# Nanobody design against the YtzH-like protein

The surface covered by the starting nanobody is a largely helical face of the YtzH-like protein from Bacillus taeanensis, where acidic side chains lie beside a patch of leucines and lysines. All structures and binding effects described here come from computational prediction, not laboratory measurement.

Target sequence: MNKYNLKKGVHFMPINNQDKIKLLHDLLEDHQLDCCGTASECEQIARLALSLIENGQLNYETNEILSQIKEYSISGSSHAELDTHIKNNQQYLTGWVSSLDQLT

Starting nanobody: QVQLQESGGGLVQAGGSLRLSCAASGQTSGIKFMGWFRQAPGKEREFVALISLTREYTYYADSVQGRFTISRDNAETTVYLQMNSLKPEDTAVYYCAAAERAYSPLRSGGDYWGQGTQVTVSS

A model of the two together, with the target as the first chain:
């Protein structure tokens, strides 16, 4: 089945992007549910978000969400109190997790 | 209280194939991810592949994409790494890891690791 031939007014989603989005979703959900994480997780989240943006296959609104996730994660990777950073962003995390879930 | 046992390593000629196995035992009900890492002599341990046990997706390092396939056995908590088109640069000790989180092997205190199995690819 060639998923790249589905052009019905919806963005194209290669299989590699789907797995990356699912992993990104699960990483952010860990932050959302546990209210804790590590700088290494933040670096991985930022790399995944940037990779998805650079593929250039996602629509503008999705790329805006990914950019917000990237900025959150870059801030978290250098934050003196990462758990506080995660807690302070709970409303955004809830929205990002929901948006990523809808893309898969 | 999770124990991981790797098997399937060995010596193989370039272009050949190997299949690694990792059996998890103990209190495995909380494990959401299993995966493979490798460490070549003089290098840092690097990610190879992971599989979500709960959401059934896989993710691979760029260096192995298209050549390696991670899979699982639903009846037992066992994962496999099918390694095809092997190259000398794939030579390393391969470690199985299990986690309750997507990147828990990178966190202290929550990670489970096997002892490693040697893979050697001769030219």

Residues are numbered sequentially along each chain, without an antibody numbering scheme. In the binder's CDR2, Arg55 forms a salt bridge with target Asp26, Tyr57 hydrogen-bonds to the same aspartate, and Tyr59 rests against target Lys20, Leu23 and Leu48. In CDR3, Arg101 and Arg107 pair with target Asp34 and Glu41 respectively, while the Ala102 backbone hydrogen-bonds to target Asp30.

All mutations are in the binder. Each variant is built on and compared with the parent sequence, meaning the best design up to that point.

## 1. Y59W and R101H

Together, Y59W and R101H are a large predicted loss for binding, and no reliable complex emerges. Tryptophan needs more room than tyrosine beside the target's leucines, while histidine, short and mostly neutral, is a poor substitute in the salt bridge to target Asp34. Either could be responsible.

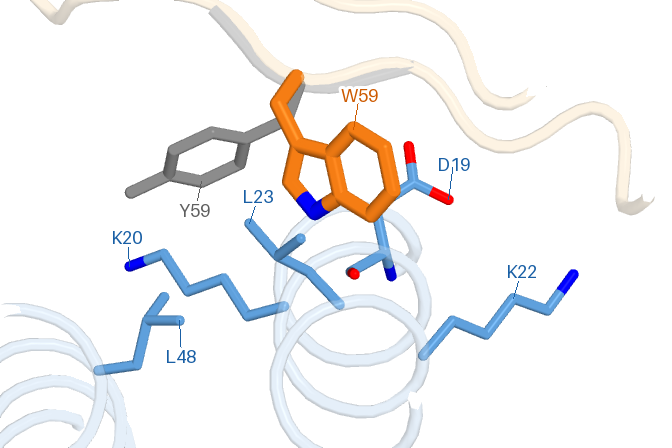
Y59W overlaid on the parent's pose near target Lys20, Leu23 and Leu48, with the old side chain gray, the new one orange and target residues blue. The close-ups each come from a single predicted structure, whose polar contacts are dashed; only those that persist from model to model count as bonds in the text.

## 2. F33N, Y59D and R101K

When it comes to F33N, Y59D and R101K, predicted binding gets much worse. The binder's placement becomes uncertain. Phe33 in CDR1 only grazes target Asp26, so likelier causes are the charge that Asp59 brings to the target's leucine patch and the loss of Arg101's forked, hydrogen-bonding tip.

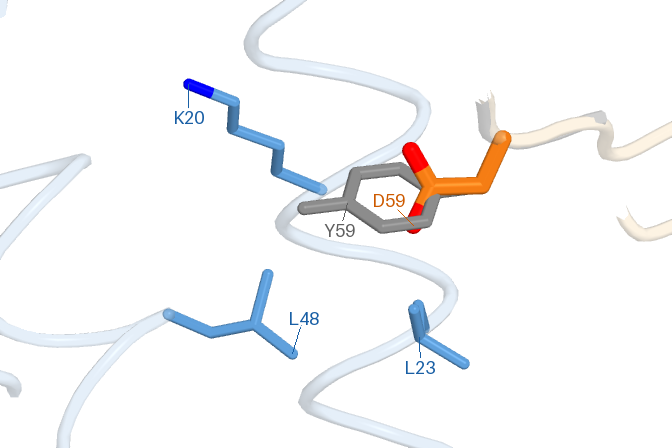
Y59D overlaid on the parent's pose near target Lys20, Leu23 and Leu48.

## 3. T58V and R101V

In the variant with T58V and R101V, modelled recognition of the target is far poorer, with no trustworthy pose. Binder Thr58 scarcely reaches target Asp19, and valine keeps its shape. Suspicion therefore falls on position 101, where valine cannot form a salt bridge.

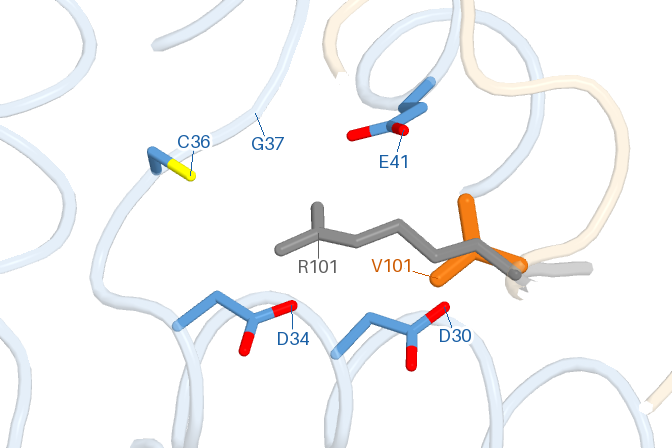
R101V overlaid on the parent's pose near target Asp30, Asp34 and Glu41.

## 4. S104I and R107G

S104I with R107G is a predicted gain for binding. Neither new residue holds a steady contact, and Arg107's salt bridge to target Glu41 disappears. The binder shifts, however: Lys32 pairs with target Asp30, framework Phe47 meets target Phe12, and Arg55 hydrogen-bonds to target Thr104. These contacts may outweigh lost packing from the binder's Tyr57 and Tyr59. Both mutations enter the parent sequence.

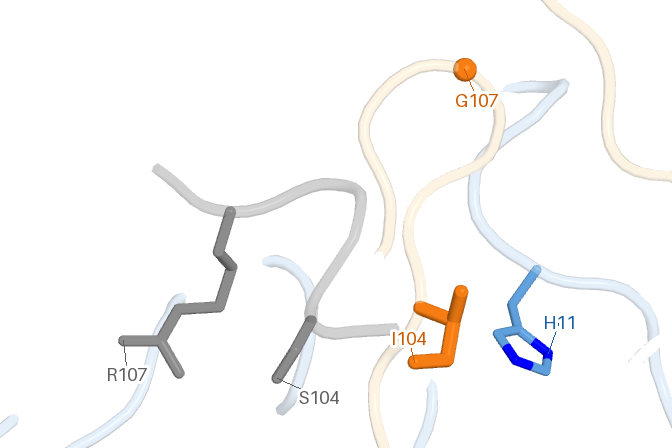
R107G and S104I near target His11, with the old binder overlaid on the new pose.

## 5. S29F and L106D

With S29F and L106D, binding is expected to get worse. Binder position 29 makes no lasting contact either way. Leu106 lies against target Val10 and Phe12, whereas Asp106, in a different pose, meets target Gly9 and Met13 and pairs with target Arg47. The new salt bridge apparently does not make up for the rearrangement.

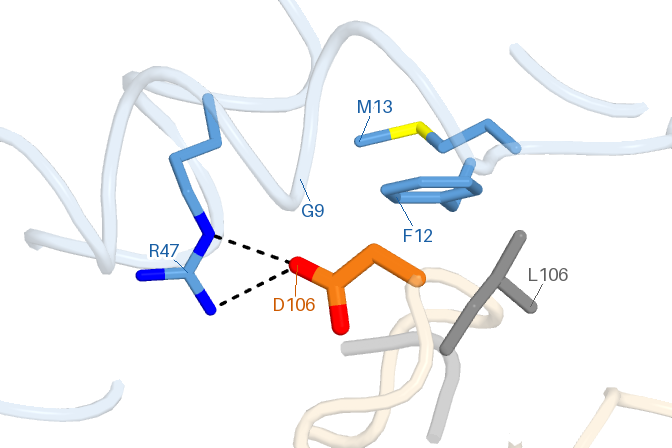
L106D near target Gly9, Phe12, Met13 and Arg47, with the old binder overlaid on the new pose.

## 6. R101K, P105L and L106F

The R101K, P105L and L106F variant shows much poorer predicted recognition and cannot be placed reliably. In the parent, Arg101 bridges target Asp34 and Glu41 and hydrogen-bonds to the target's Cys36 backbone. Lysine keeps the charge but probably cannot serve all three partners. Replacing the noncontacting Pro105 and enlarging Leu106 may also disturb CDR3.

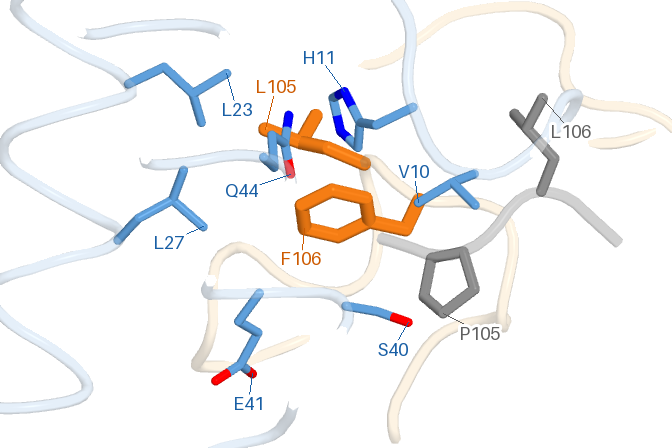
L106F and P105L overlaid on the parent's pose near target Val10, His11, Leu23 and Gln44.

## 7. K32P, Y57I and L106F

Combining K32P, Y57I and L106F is a heavy loss for modelled binding, leaving no dependable pose. Proline cannot keep Lys32's salt bridge to target Asp30, and isoleucine lacks the hydroxyl that Tyr57 offers target Asp26. The effect of a larger residue at binder position 106 cannot be separated from these.

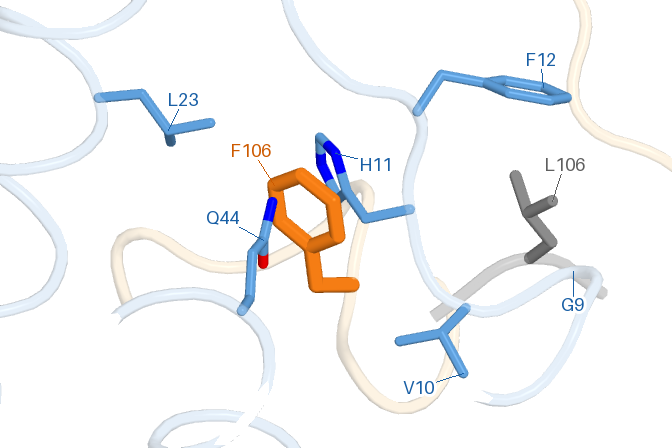
L106F overlaid on the parent's pose near target Val10, His11 and Phe12.

## 8. Y59L, E100R and P105G

As for Y59L, E100R and P105G, predicted binding gets better. Binder Leu59 keeps tyrosine's contact with target Pro14 and trades target Leu23 for Phe12, a suitably nonpolar neighbor. Arg100 and Gly105 make no steady contacts, though replacing a glutamate that brushes target Asp30 may ease repulsion. Binder Gln65 also reaches target Ile15, and Tyr103 hydrogen-bonds to the target's Val10 backbone. All three mutations carry forward, with their individual contributions unknown.

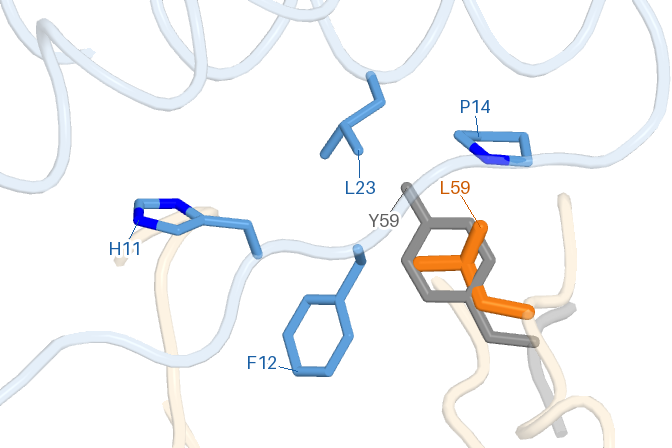
Y59L near target His11, Phe12, Pro14 and Leu23.

## 9. S29F and L106D

On the updated parent, S29F and L106D give better modelled recognition and are both kept. Binder Leu106 now starts against target Leu6, and neither Asp106 nor Phe29 makes a stable contact. As the pose shifts, Leu59 gains target Asp19, while Arg55 loses target Thr104 and Tyr57 loses target Leu23. These contacts do not explain the gain. The same pair loses in variant 5, so its effect depends on the surrounding sequence.

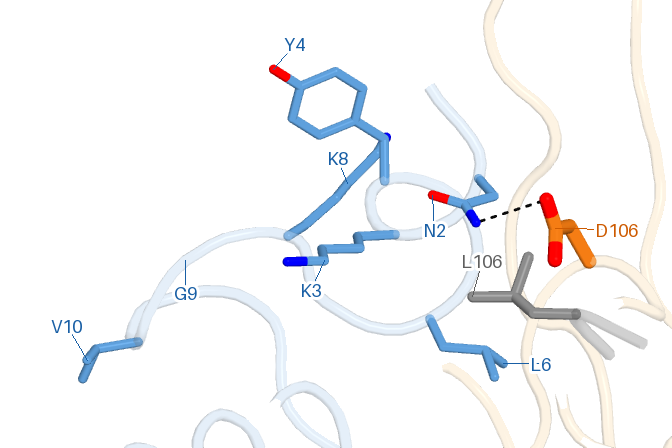
L106D near target Tyr4, Leu6 and Val10.

## 10. L59Y and D106L

The reversions L59Y and D106L amount to a large predicted loss for binding. In a shifted pose, binder Tyr59 leaves target Pro14 and hydrogen-bonds to target Asp26, while Tyr57 loses its hold on that aspartate. Leu106 settles against target Gln44. One tyrosine seems to displace the other, which suggests the interface has slipped out of register.

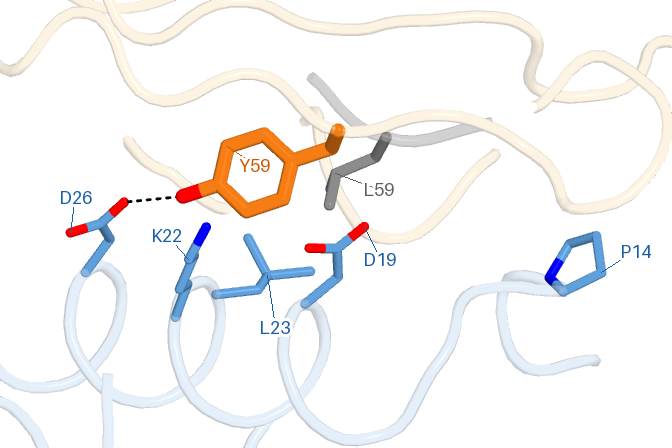
L59Y near target Pro14, Asp19, Lys22, Leu23 and Asp26.

## 11. F33R and A102M

For F33R with A102M, computed binding gets worse. Binder Arg33 turns a packing contact with target Asp26 into salt bridges to Asp26 and Asp30, but the complex adopts another pose. Ala102's packing on target Asp26 and Leu27 and its backbone bond to Asp30 give way to a Met102 backbone bond to target Gln44. Methionine may be too large for alanine's place.

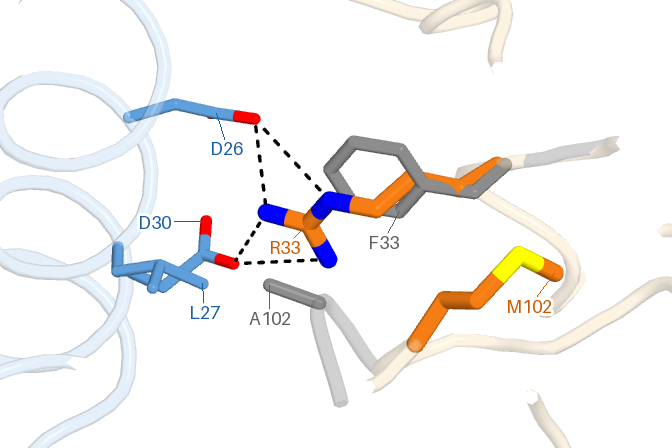
A102M and F33R near target Asp26, Leu27 and Asp30, with the old binder overlaid on the new pose.

## 12. A102G, Y103F and D106F

In the A102G, Y103F and D106F variant, predicted recognition is poorer. Binder Phe103 moves from tyrosine's site by target Ser40 and Glu41 toward target Met13 and the leucines, and Phe106 meets target Phe12, Gln44 and Arg47. Meanwhile Gly102 lacks alanine's backbone bond to target Asp30, and Arg55 loses target His25 and Asp101. The added hydrophobic contact seems not to repay these losses.

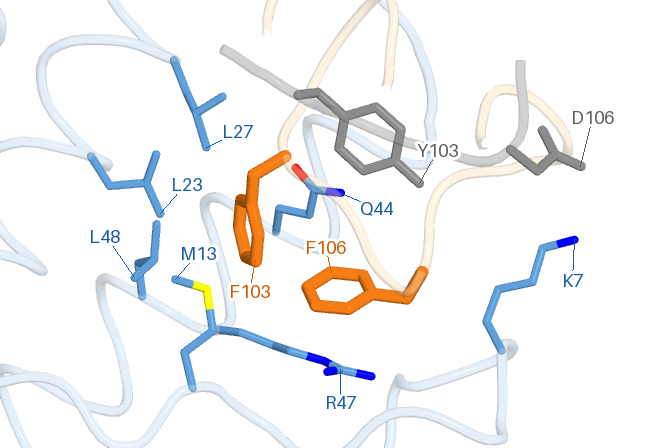
Y103F and D106F near target Met13, Leu23, Leu27, Gln44 and Arg47.

## 13. R55L and I104L

R55L with I104L is a severe loss for predicted binding, and no convincing complex forms. Binder Ile104 only skims target Leu6, and its replacement is conservative. The likelier cause is the loss of Arg55, whose salt bridges to target Asp26 and Asp101 leucine cannot reproduce.

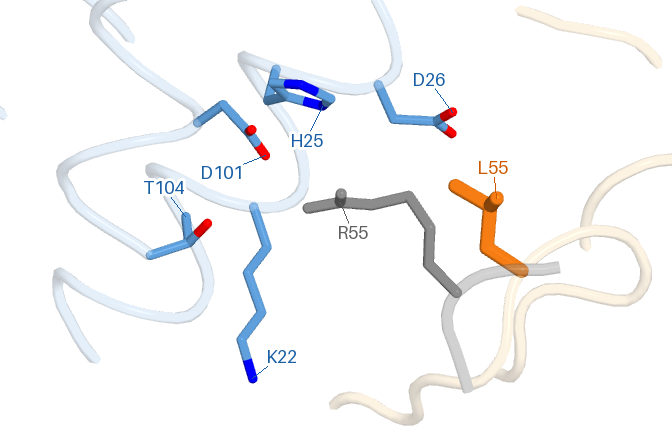
R55L near target His25, Asp26 and Asp101.

## 14. K32I, F33N and I104G

When K32I, F33N and I104G are combined, modelled binding gets far worse and the pose is unresolved. CDR1 gives up both the charge that pairs with target Asp30 and the ring resting on target Asp26. Gly104 may also loosen CDR3.

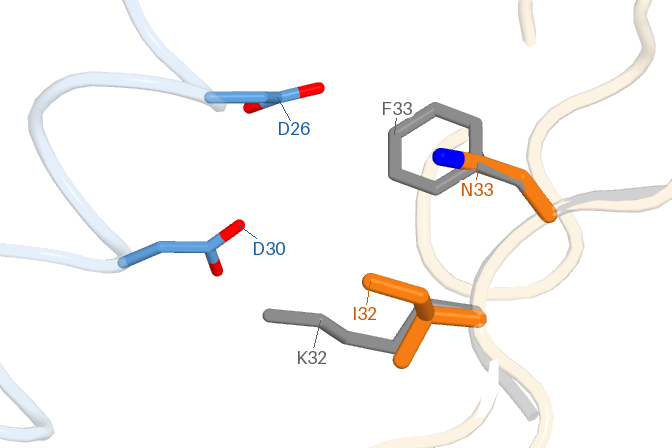
K32I and F33N overlaid on the parent's pose near target Asp26 and Asp30.

## 15. R101N and D106N

With R101N and D106N, computed recognition is much poorer, and the binder has no settled position. Its Asp106 has no regular target partner to lose. Asn101, however, lacks the charge and reach to link target Asp34 and Glu41, a plausible explanation.

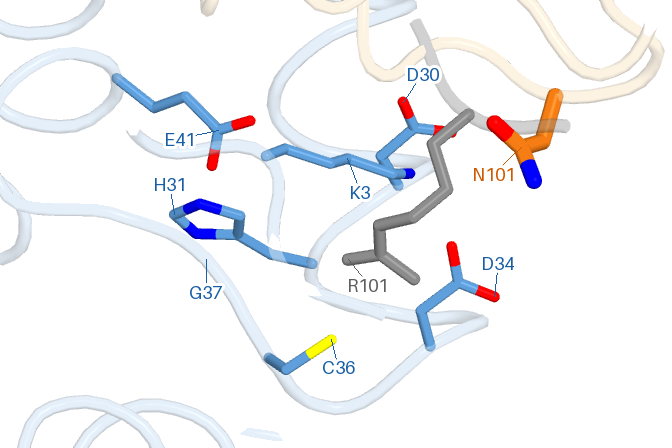
R101N near target Asp30, Asp34, Cys36 and Glu41.

## 16. I104V and D106L

I104V plus D106L is a large loss for computed binding. Binder Val104 grazes target Phe12 instead of Leu6, and Leu106 finds no steady partner. Arg55 regains target Thr104 and Tyr57 regains target Leu23, while Leu59 loses target Asp19. These modest changes leave the size of the drop unexplained.

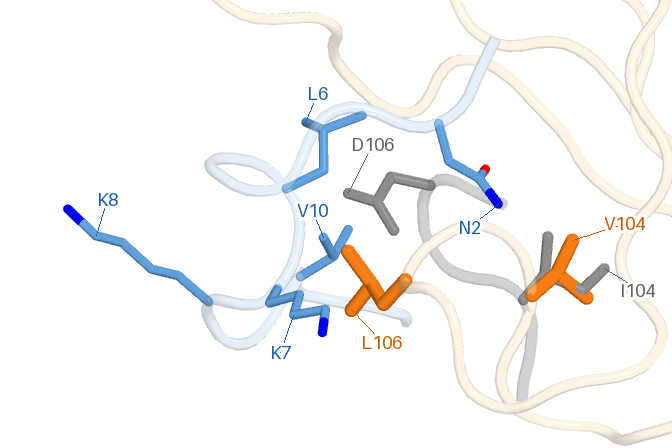
D106L and I104V near target Leu6, Lys7 and Val10.

## 17. R100E, I104S and D106L

Turning to the reversions R100E, I104S and D106L, predicted binding gets much worse. Binder Glu100 makes no steady contact, Ser104 brushes target Ser40 and Gln44, and Leu106 just reaches target Tyr4. The pose shifts, adding contacts with target Met13 and Pro14. An altered CDR3 shape could be responsible, but the contacts offer no clear cause.

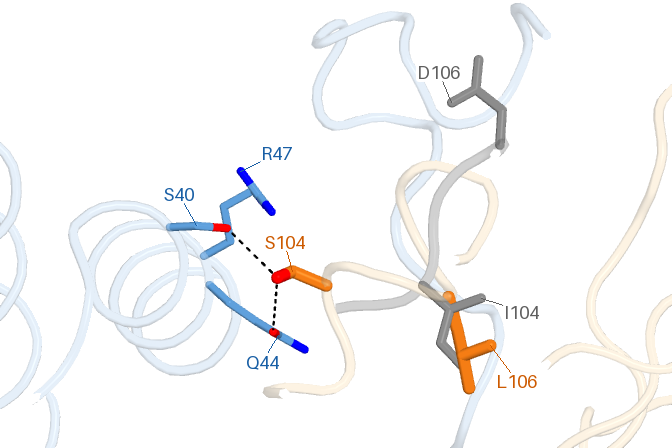
D106L and I104S near target Ser40, Gln44 and Arg47, with the old binder overlaid on the new pose.

## 18. Y57K, L59K and A102Y

In the Y57K, L59K and A102Y variant, modelled recognition is far poorer, with no credible pose. Lysines replace the binder's Tyr57, which lies against the like-charged target Lys22, and Leu59, which touches the nonpolar target Pro14. Tyr102 probably crowds alanine's site by target Asp26 and Leu27.

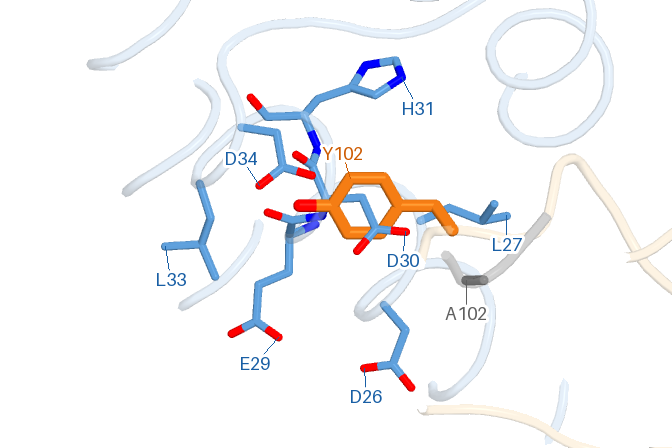
A102Y overlaid on the parent's pose near target Asp26, Leu27 and Asp30.

## What the predictions favor

The best design is variant 9, carrying S29F, Y59L, E100R, S104I, P105G, L106D and R107G. Its interface is modelled with confidence, and its predicted binding is far better than the starting nanobody's.

Final nanobody: QVQLQESGGGLVQAGGSLRLSCAASGQTFGIKFMGWFRQAPGKEREFVALISLTREYTLYADSVQGRFTISRDNAETTVYLQMNSLKPEDTAVYYCAAARRAYIGDGSGGDYWGQGTQVTVSS

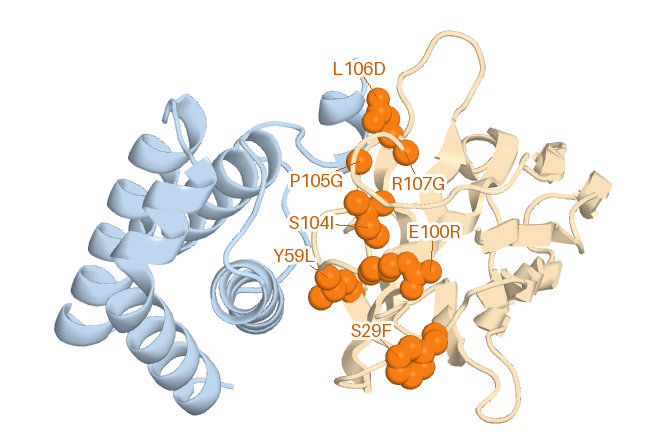
The final complex, with the target pale blue, the binder pale orange and side chains that differ from the start as orange spheres.

The predictions favor positive side chains aimed at the target's acidic residues: binder Lys32 at Asp30, Arg55 at Asp26 and Asp101, and Arg101 at Asp34 and Glu41. Every variant replacing one of these loses a reliable pose, even with lysine at 101, although each also carries other mutations.

Around these salt bridges, the models favor binder Phe33 and a hydrogen-bonding Tyr57 at target Asp26, Phe47 against target Phe12, and Leu59 by target Pro14. They also favor a small Ala102 whose backbone reaches target Asp30, and Tyr103 beside target Ser40, Glu41 and Gln44. Binder Ile104 and Asp106 hardly engage the target, yet appear worth retaining in this loop.

Changes to avoid, judging from these combined mutations, are removing the positive anchors, putting charge at binder position 59, enlarging Ala102, and adding hydrophobic CDR3 contacts at the expense of the polar network.